A tryptophan lies in a helix near the start of the target, a VapC family toxin from a type II toxin-antitoxin system in Gracilimonas. The surface around it mixes leucines and alanines with acidic side chains, and this was the site offered to a nanobody, the binder. All structures and outcomes here were computed by a model, and none was tested at the bench.

Target sequence: MTGDLKVIDASLALKWAVNEEHSEEALSLLDELDVFICPEVFYLEIDAVLTKRVRIRELEAQEAKEIKNNFRALPCKLISHSQIDEIAFDLSTSFNISYFDALYLSTALKFNTVVQTADVRFFNALQNTEYKNHIEKLQGV

Starting nanobody: QVQLVETGGGLVQPGGSLRLSCTASGFTLPIFAMTWYRQAPGKQRELVAVIYVVRGSTNYTDSVRGRFTISRDNTKNMVYLQMNSLKPEDTAVYYCNVNRSSSWGQGTQVTVSS

Predicted complex (target, then binder):
């Protein structure tokens, strides 16, 4: 139960709810998780994607609300922004990663674990850094 | 506690049809996707079809595309597999699953034979 907790970013988690490339691999990962860790930006990013998909008519508003509620029912250990913001700022100003990506990496550093991501650019940005062992790419990506 | 109950299997001639049903209960996580798998004797369990709960999009393994249809009823916890134009190679135990989890029911036997 208290094994390795993983940080899940929004790029991976959205594949649970929307049928897209590598959704099958993402769902398999969900089965392996008892609980996962996420910074507050996780829910912001998910909601931003869902609301955009409604605006561009890829989802109905009711469908998007159902997906939003499903994400809120997941067993996530939510990490407050204030616990990670200074580390994330330093990472994003020192490496070529976005501040949002740095928030996930900072969470993984704080808990001595890894970010599970479907974002190949984020994964690749860390491979020649001291943080390469703190990020993992979704299987098949 | 998680329970998966598959029904609707049986013996059918080649070219025939069957409709499988599955009831899922006891899940504590939200259900994102429901799937059908099958396992023939001596083979690994393989994916057959998946349906995503919101919006209802579907995917199928190539060998059943156009012959099998996965669907849900108005309840979120039941899934069906309509199997048409059955072939001997469709003979297997069929299992439903939720979120591609490690929880399994007993399955339902489908046998396609002359």
């Amino acid at each position: 139960m208290t094994g390795d907790l993983k940080v899940i970013d929004a790029s991976l988690a959205l594949k649970w709810a929307v049928n897209e490339e590598h959704s099958e691999e993402a769902l398999s990962l969900l089965d392996e998780l008892d609980v996962f860790i996420c910074p507050e930006v996780f829910y912001l990013e998910i909601d931003a994607v869902l609301t955009k998909r409604v605006r561009i008519r890829e989802l109905e508003a009711q469908e998007a609300k159902e997906i939003k509620n499903n994400f809120r029912a997941l067993p996530c250990k939510l990490i407050s922004h204030s616990q990670i913001d200074e580390i994330a700022f330093d990472l994003s100003t020192s490496f070529n990663i976005s501040y949002f990506d740095a928030l996930y990496l900072s969470t993984a550093l704080k808990f001595n674990t890894v970010v599970q991501t479907a974002d190949v650019r984020f994964f690749n940005a860390l491979q020649n850094t001291e943080y390469k062992n703190h990020i993992e790419k979704l299987q098949g990506v | 506690q998680v329970q998966l109950v598959e029904t609707g299997g049986g013996l059918v001639q080649p070219g025939g049809s069957l409709r499988l049903s599955c009831t899922a209960s006891g899940f504590t996580l939200p259900i994102f996707a429901m799937t059908w798998y099958r396992q023939a004797p001596g083979k690994q369990r393989e994916l057959v079809a998946v349906i995503y709960v919101v919006r209802g999009s579907t995917n199928y393994t190539d060998s059943v595309r156009g012959r099998f249809t996965i669907s849900r009823d108005n309840t979120k916890n039941m899934v069906y597999l309509q199997m048409n134009s059955l072939k001997p190679e469709d003979t297997a135990v069929y299992y439903c699953n939720v979120n591609r989890s490690s929880s399994w029911g007993q399955g339902t036997q489908v046998t396609v034979s002359s």

Residues are numbered sequentially along each chain, not by an antibody scheme. In the starting model, the binder's CDR1 loop set Phe32 against the target's Trp16, Ala17, Leu30, Asn70 and Leu74. CDR2 stretched from the target's Asn19 to the helix bearing Glu63, Glu66 and Ile67, while CDR3 lay along its Glu24, Leu27 and Asp31. Each mutant was built on, and compared with, the best design up to that point, called the template.

## Mutant 1: position 52

Introduced into the binder's CDR2, Tyr52 to Trp gave an improved predicted affinity. The tyrosine had rested against the target's Asn19, Ser23 and Leu27. Tryptophan kept those neighbors and also reached Val18, so its broader ring system probably covered more of this partly nonpolar patch. The mutant became the template.

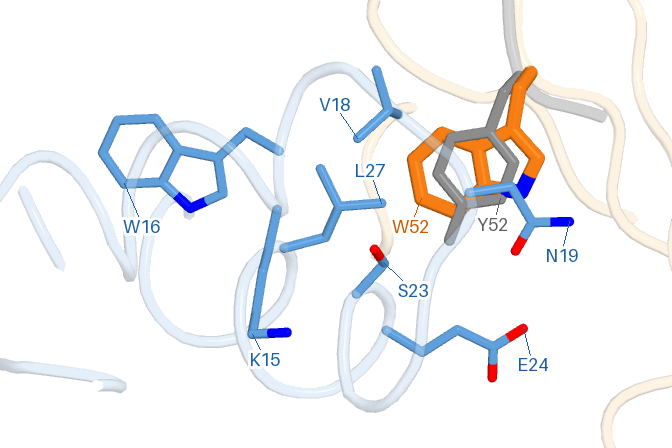
Binder Tyr52 to Trp, with the old side chain in gray, the new one in orange, and target residues including Val18, Asn19, Ser23 and Leu27 in blue. Throughout, dashed lines are the polar contacts of just the one model drawn; the description keeps to bonds found in a majority of the models.

## Mutant 2: position 52 again

With the binder's Trp52 changed to His, predicted affinity fell sharply. Where tryptophan had spanned the target's Val18, Asn19, Ser23 and Leu27, the model could no longer place the nanobody with confidence. Histidine is aromatic too, but smaller and more polar, and it probably could not supply the surface this patch needed. Trp52 stayed.

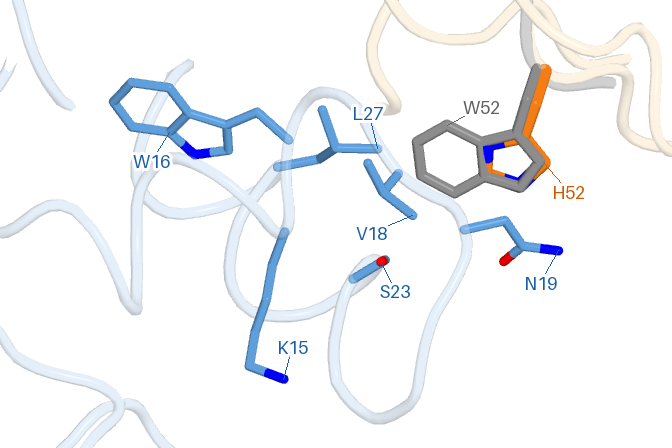
Binder Trp52 to His, shown with target Val18, Asn19, Ser23 and Leu27.

## Mutant 3: position 32

Phe32 to Ile in the binder's CDR1 was expected to lower affinity greatly. The phenyl ring had nestled among the target's Trp16, Ala17, Leu27, Leu30, Asn70 and Leu74, and no reliable binding arrangement emerged without it. Isoleucine is also hydrophobic, so greasiness alone seemed insufficient: a shorter, branched side chain may not fill the space as a flat ring does. The template kept Phe32.

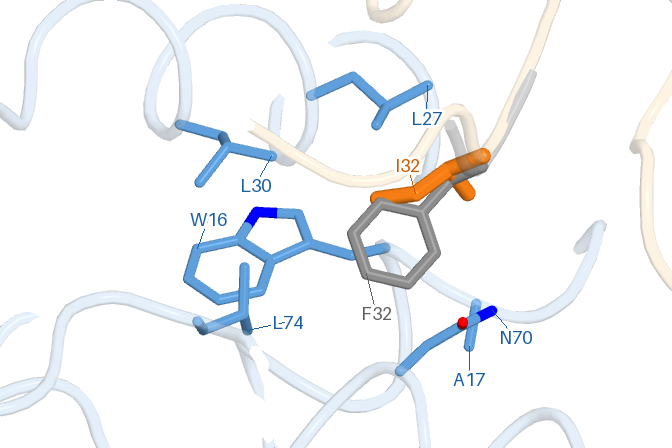
Binder Phe32 to Ile, laid onto the earlier design's pose among target Trp16, Ala17, Leu27, Leu30, Asn70 and Leu74.

## Mutant 4: positions 52 and 99

Introduced together into the binder, Trp52 to Ile and Asn99 to Arg gave a badly compromised predicted affinity. Ile52 met only the target's Ala17, giving up the patch that tryptophan had covered. In CDR3, Asn99 had merely grazed the target's Leu27 and Leu30, whereas Arg99 leaned on Leu27 and formed salt bridges with Glu24 and Asp31.

The whole nanobody shifted, gaining some contacts and losing others, including the hydrogen bond from its Asn59 to the target's Asn19. Given the histidine result, removing Trp52 was the likelier cause of the drop, though the two substitutions were not separated. Neither was kept.

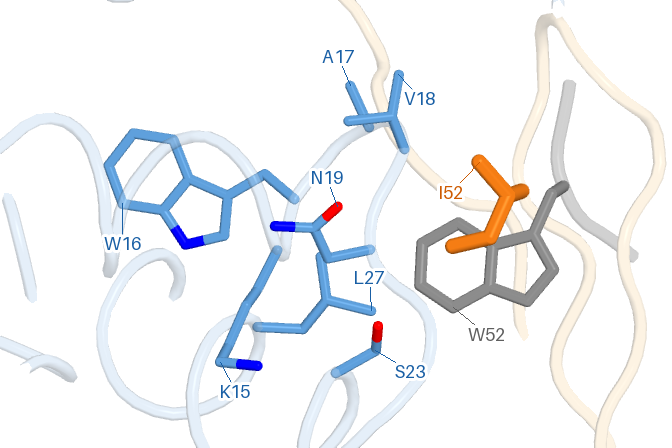
Binder Trp52 to Ile, shown with target Ala17, Val18, Asn19, Ser23 and Leu27.

## Mutant 5: position 32 again

When the binder's Phe32 went to Ser, computed affinity decreased steeply, and the model found no convincing way to seat the nanobody. A small, polar serine would leave the hollow lined by the target's Trp16, Leu30 and Leu74 largely empty. As with isoleucine, the missing ring was the probable problem, and the template was unchanged.

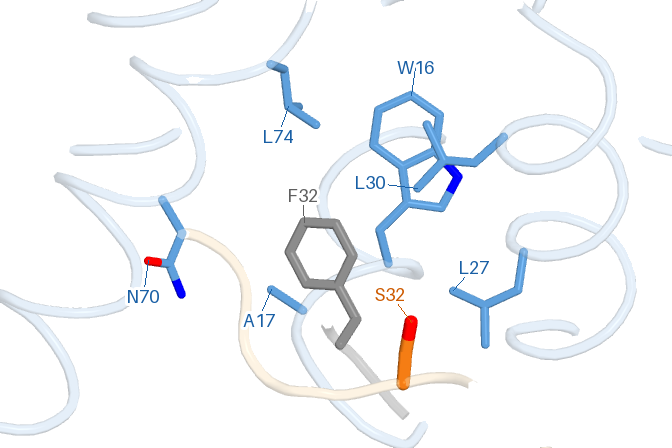
Binder Phe32 to Ser, shown with target Trp16, Ala17, Leu27, Leu30, Asn70 and Leu74.

## Mutant 6: positions 32 and 54

Phe32 to Tyr with Val54 to His in the binder was expected to reduce affinity severely. The template's Phe32 had sat by the target's Trp16, and its Val54 against Glu63, Glu66 and Ile67, but the mutant's placement was too uncertain to read contacts from. Tyrosine may have pushed a hydroxyl into a snug nonpolar space, or histidine may have been too bulky for the valine's spot on the helix. Either or both could have been responsible, and both were dropped.

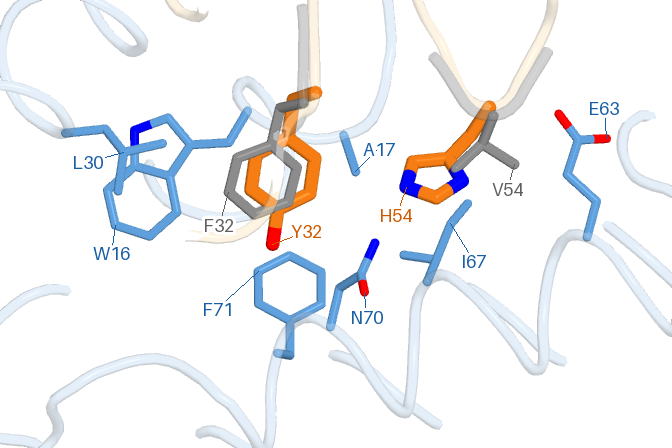
Binder Phe32 to Tyr and Val54 to His, shown with target Trp16, Ala17, Leu30, Glu63, Ile67, Asn70 and Phe71.

## Mutant 7: position 58

Introduced into the binder's CDR2, Thr58 to Gln left predicted affinity about the same. Threonine had only brushed the target's Asn19, and glutamine found no lasting partner. This side chain apparently had little to do at the interface, and the template retained Thr58.

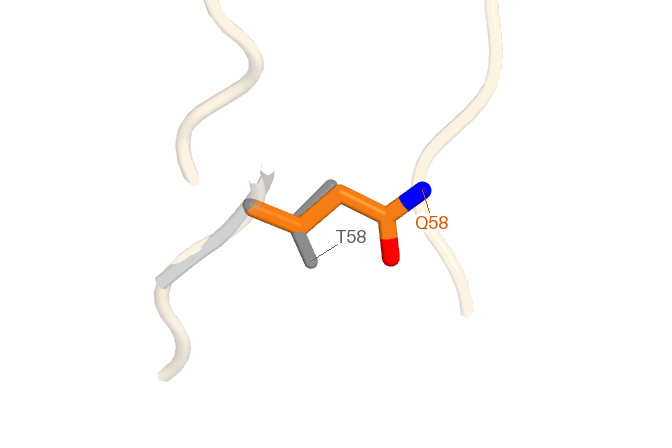
Binder Thr58 to Gln, with no target residue near enough to be drawn.

## Mutant 8: position 55

With Arg55 changed to Asp in the binder's CDR2, predicted affinity increased. Arginine had hydrogen-bonded to the backbone of the target's Glu58, lain against Leu59 and formed a salt bridge with Glu63. Aspartate retained only the Leu59 contact.

These local changes did not explain the gain, especially with a negative charge arriving near glutamates. Elsewhere, however, the binder's Trp52 reached the target's Ala17, its Leu29 met the target's Leu30, and its framework Lys76 regained a salt bridge to the target's Glu66 seen in the starting model. A shorter side chain may have let the nanobody settle better. Asp55 joined the template.

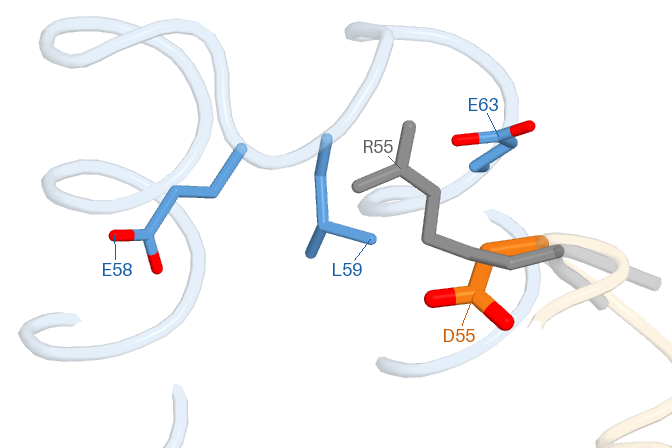
Binder Arg55 to Asp, shown with target Glu58, Leu59 and Glu63.

## Mutant 9: position 54

Val54 to Gly in the binder was expected to lower affinity. Valine had pressed against the target's Glu63, Glu66 and Ile67, which glycine hardly reached. The binder's Trp52 also lost its contact with the target's Ala17 and a hydrogen bond to the Trp16 backbone, while its Ser57 let go of the target's Asn19. New CDR1 contacts with the target's Asn70 and Phe71 did not compensate. The compact valine probably both covered the helix and steadied CDR2, and it was kept.

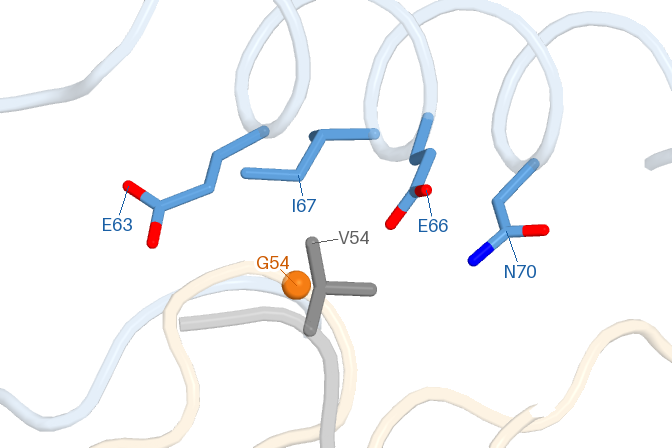
Binder Val54 to Gly, shown with target Glu63, Glu66, Ile67 and Asn70.

## Mutant 10: positions 99 and 100

Introduced into the binder's CDR3, Asn99 to Lys and Arg100 to Pro gave a better predicted affinity. Asn99 had touched only the target's Leu27. Lysine lay across Leu27 and Leu30 and ended in a salt bridge with Asp31, a natural use of its nonpolar stem and charged tip. Proline surrendered arginine's salt bridge with the target's Glu24 and its contact with Leu27, but settled against Leu30 and may have stiffened the loop.

The binder's Phe32 traded the target's Leu30 for Phe71, and its Ala33 and Leu47 reached the target's Leu27 and Glu24, respectively, while its Leu29 and Pro30 lost some contact. The credit belonged to the pair, and both substitutions entered the template.

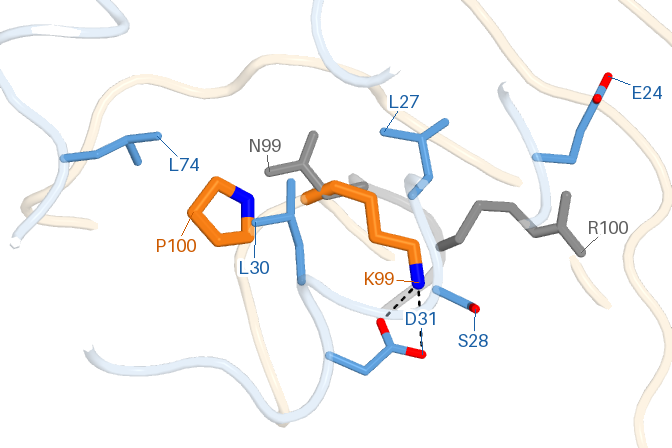
Binder Asn99 to Lys and Arg100 to Pro, shown with target Glu24, Leu27, Leu30 and Asp31.

## Mutant 11: positions 30 and 99

When the binder's Pro30 went to Gln and its Lys99 to Leu, modelled affinity dropped a long way. Proline had contacted the target's Asn70 and Ala73, and glutamine held only Asn70. Leucine stayed on the target's Leu27 but lost Leu30 and could not replace the salt bridge with Asp31. The binder's Leu29 also slipped off the target's Pro75, and its Val54 off the target's Glu66. A looser CDR1 and the missing charge were both plausible causes, and neither substitution was carried forward.

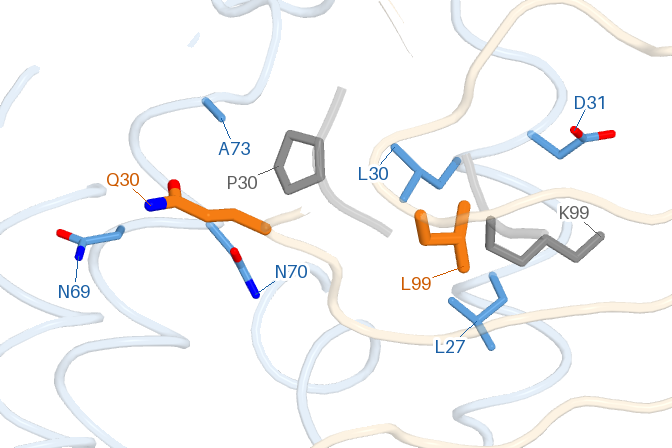
Binder Pro30 to Gln and Lys99 to Leu, shown with target Leu27, Leu30, Asp31, Asn70 and Ala73.

## Mutant 12: position 102

Ser102 to Asn in the binder's CDR3 was expected to leave affinity essentially intact. Serine had been just within reach of the target's Asp31, and the mutant formed a backbone-to-backbone hydrogen bond there. Such a bond needs no particular side chain and seemed to add little at this edge of the site. Ser102 remained.

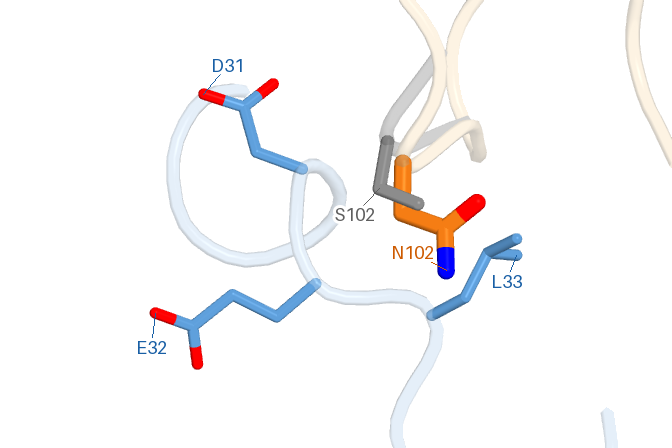
Binder Ser102 to Asn, shown with target Asp31, Glu32 and Leu33.

## Mutant 13: positions 55 and 101

Introduced into the binder, Asp55 to Met and Ser101 to Val gave a weaker predicted affinity. In this template Asp55 only skimmed the target's Leu59 and Glu63, and methionine made firmer contact with Leu59. Ser101 had lightly touched the target's Leu30 and Asp31, and valine only grazed Asp31. Meanwhile the binder's Lys99 came off the target's Leu30. Valine may have disturbed CDR3, or a long side chain may again have been unhelpful at position 55. Both substitutions were set aside.

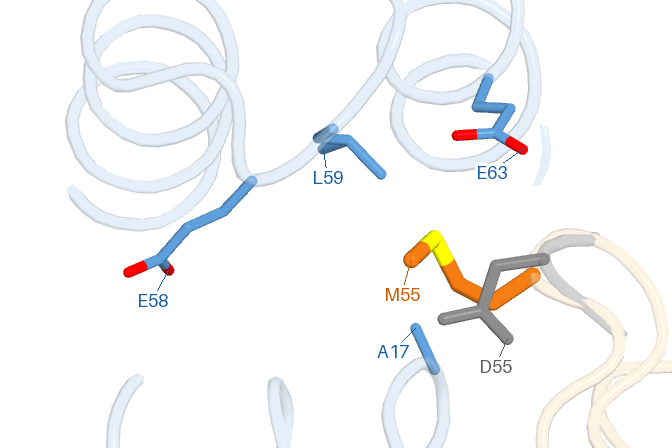
Binder Asp55 to Met, shown with target Ala17, Glu58, Leu59 and Glu63.

## Mutant 14: position 57

With Ser57 changed to Asp in the binder's CDR2, predicted affinity stayed roughly put. Serine had made only slight contact with the target's Asn19, whereas aspartate lay against it and formed a hydrogen bond. The cost of drawing a carboxylate away from water may have offset that bond. The template kept Ser57.

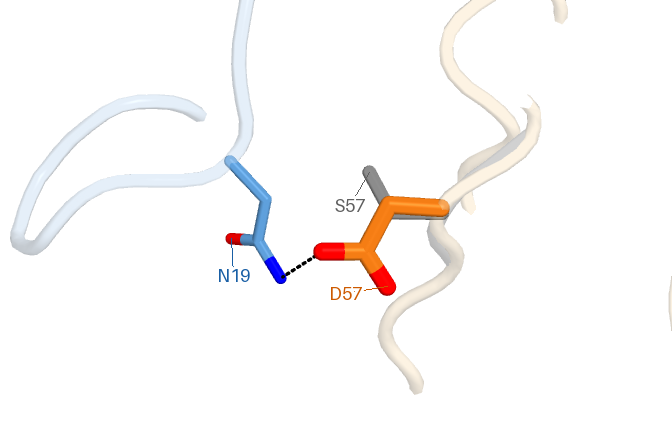
Binder Ser57 to Asp, shown with target Asn19.

## Mutant 15: positions 55 and 59

Asp55 to Tyr with Asn59 to Asp in the binder was expected to lower affinity. Tyrosine reached much further than aspartate, touching the target's Val18 and Leu59 and hydrogen-bonding to its Asn19 backbone. But the binder's Asn59 had been hydrogen-bonded to the target's Glu24, and Asp59 lost that bond, remaining only faintly in touch with Asn19. The backbone of the binder's Thr58 also lost its bond to the target's Asn19. Repulsion between Asp59 and the target's Glu24 was one reasonable explanation, and bulk at position 55 another. The template stood.

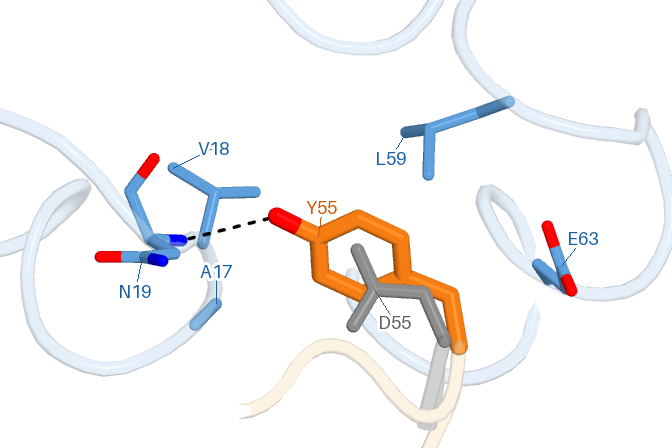
Binder Asp55 to Tyr, shown with target Val18, Asn19, Leu59 and Glu63.

## The final design

The best design overall was mutant 10, carrying Tyr52 to Trp, Arg55 to Asp, Asn99 to Lys and Arg100 to Pro. Its predicted affinity was far better than the starting nanobody's, and its interface was modelled with confidence.

Final nanobody: QVQLVETGGGLVQPGGSLRLSCTASGFTLPIFAMTWYRQAPGKQRELVAVIWVVDGSTNYTDSVRGRFTISRDNTKNMVYLQMNSLKPEDTAVYYCNVKPSSSWGQGTQVTVSS

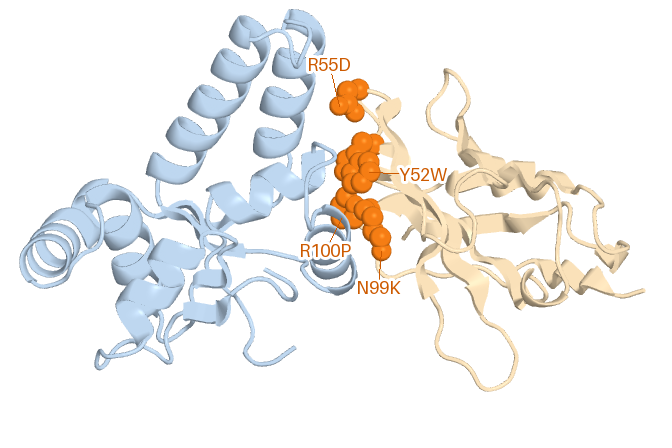
The whole final complex, with the target in pale blue, the binder in pale orange and the side chains that differ from the start as orange spheres.

## What this target wants

Above all, the predictions favored two aromatic anchors on the binder: phenylalanine at position 32, among the target's Trp16, Phe71 and Leu74, and tryptophan at 52, covering the target from Trp16 through Asn19 across to Ser23 and Leu27. Every mutant with a smaller side chain at either position fared far worse.

Around these, they favored a compact hydrophobic valine at binder position 54, against the target's Ile67, and a short aspartate at 55. In CDR3 they preferred Lys99 together with Pro100, covering the target's Leu27 and Leu30 and pairing with its Asp31. The binder's Pro30 and Asn59 looked worth keeping, although each was changed only alongside another residue. Its Lys76 offered a further positive charge to the target's Glu66.

The predictions argued against shrinking either anchor or stripping position 54 to glycine and, more tentatively, against long side chains at 55 or an acid facing the target's Glu24. The substitutions tried at binder positions 57, 58 and 102 made little difference, even when they added a hydrogen bond.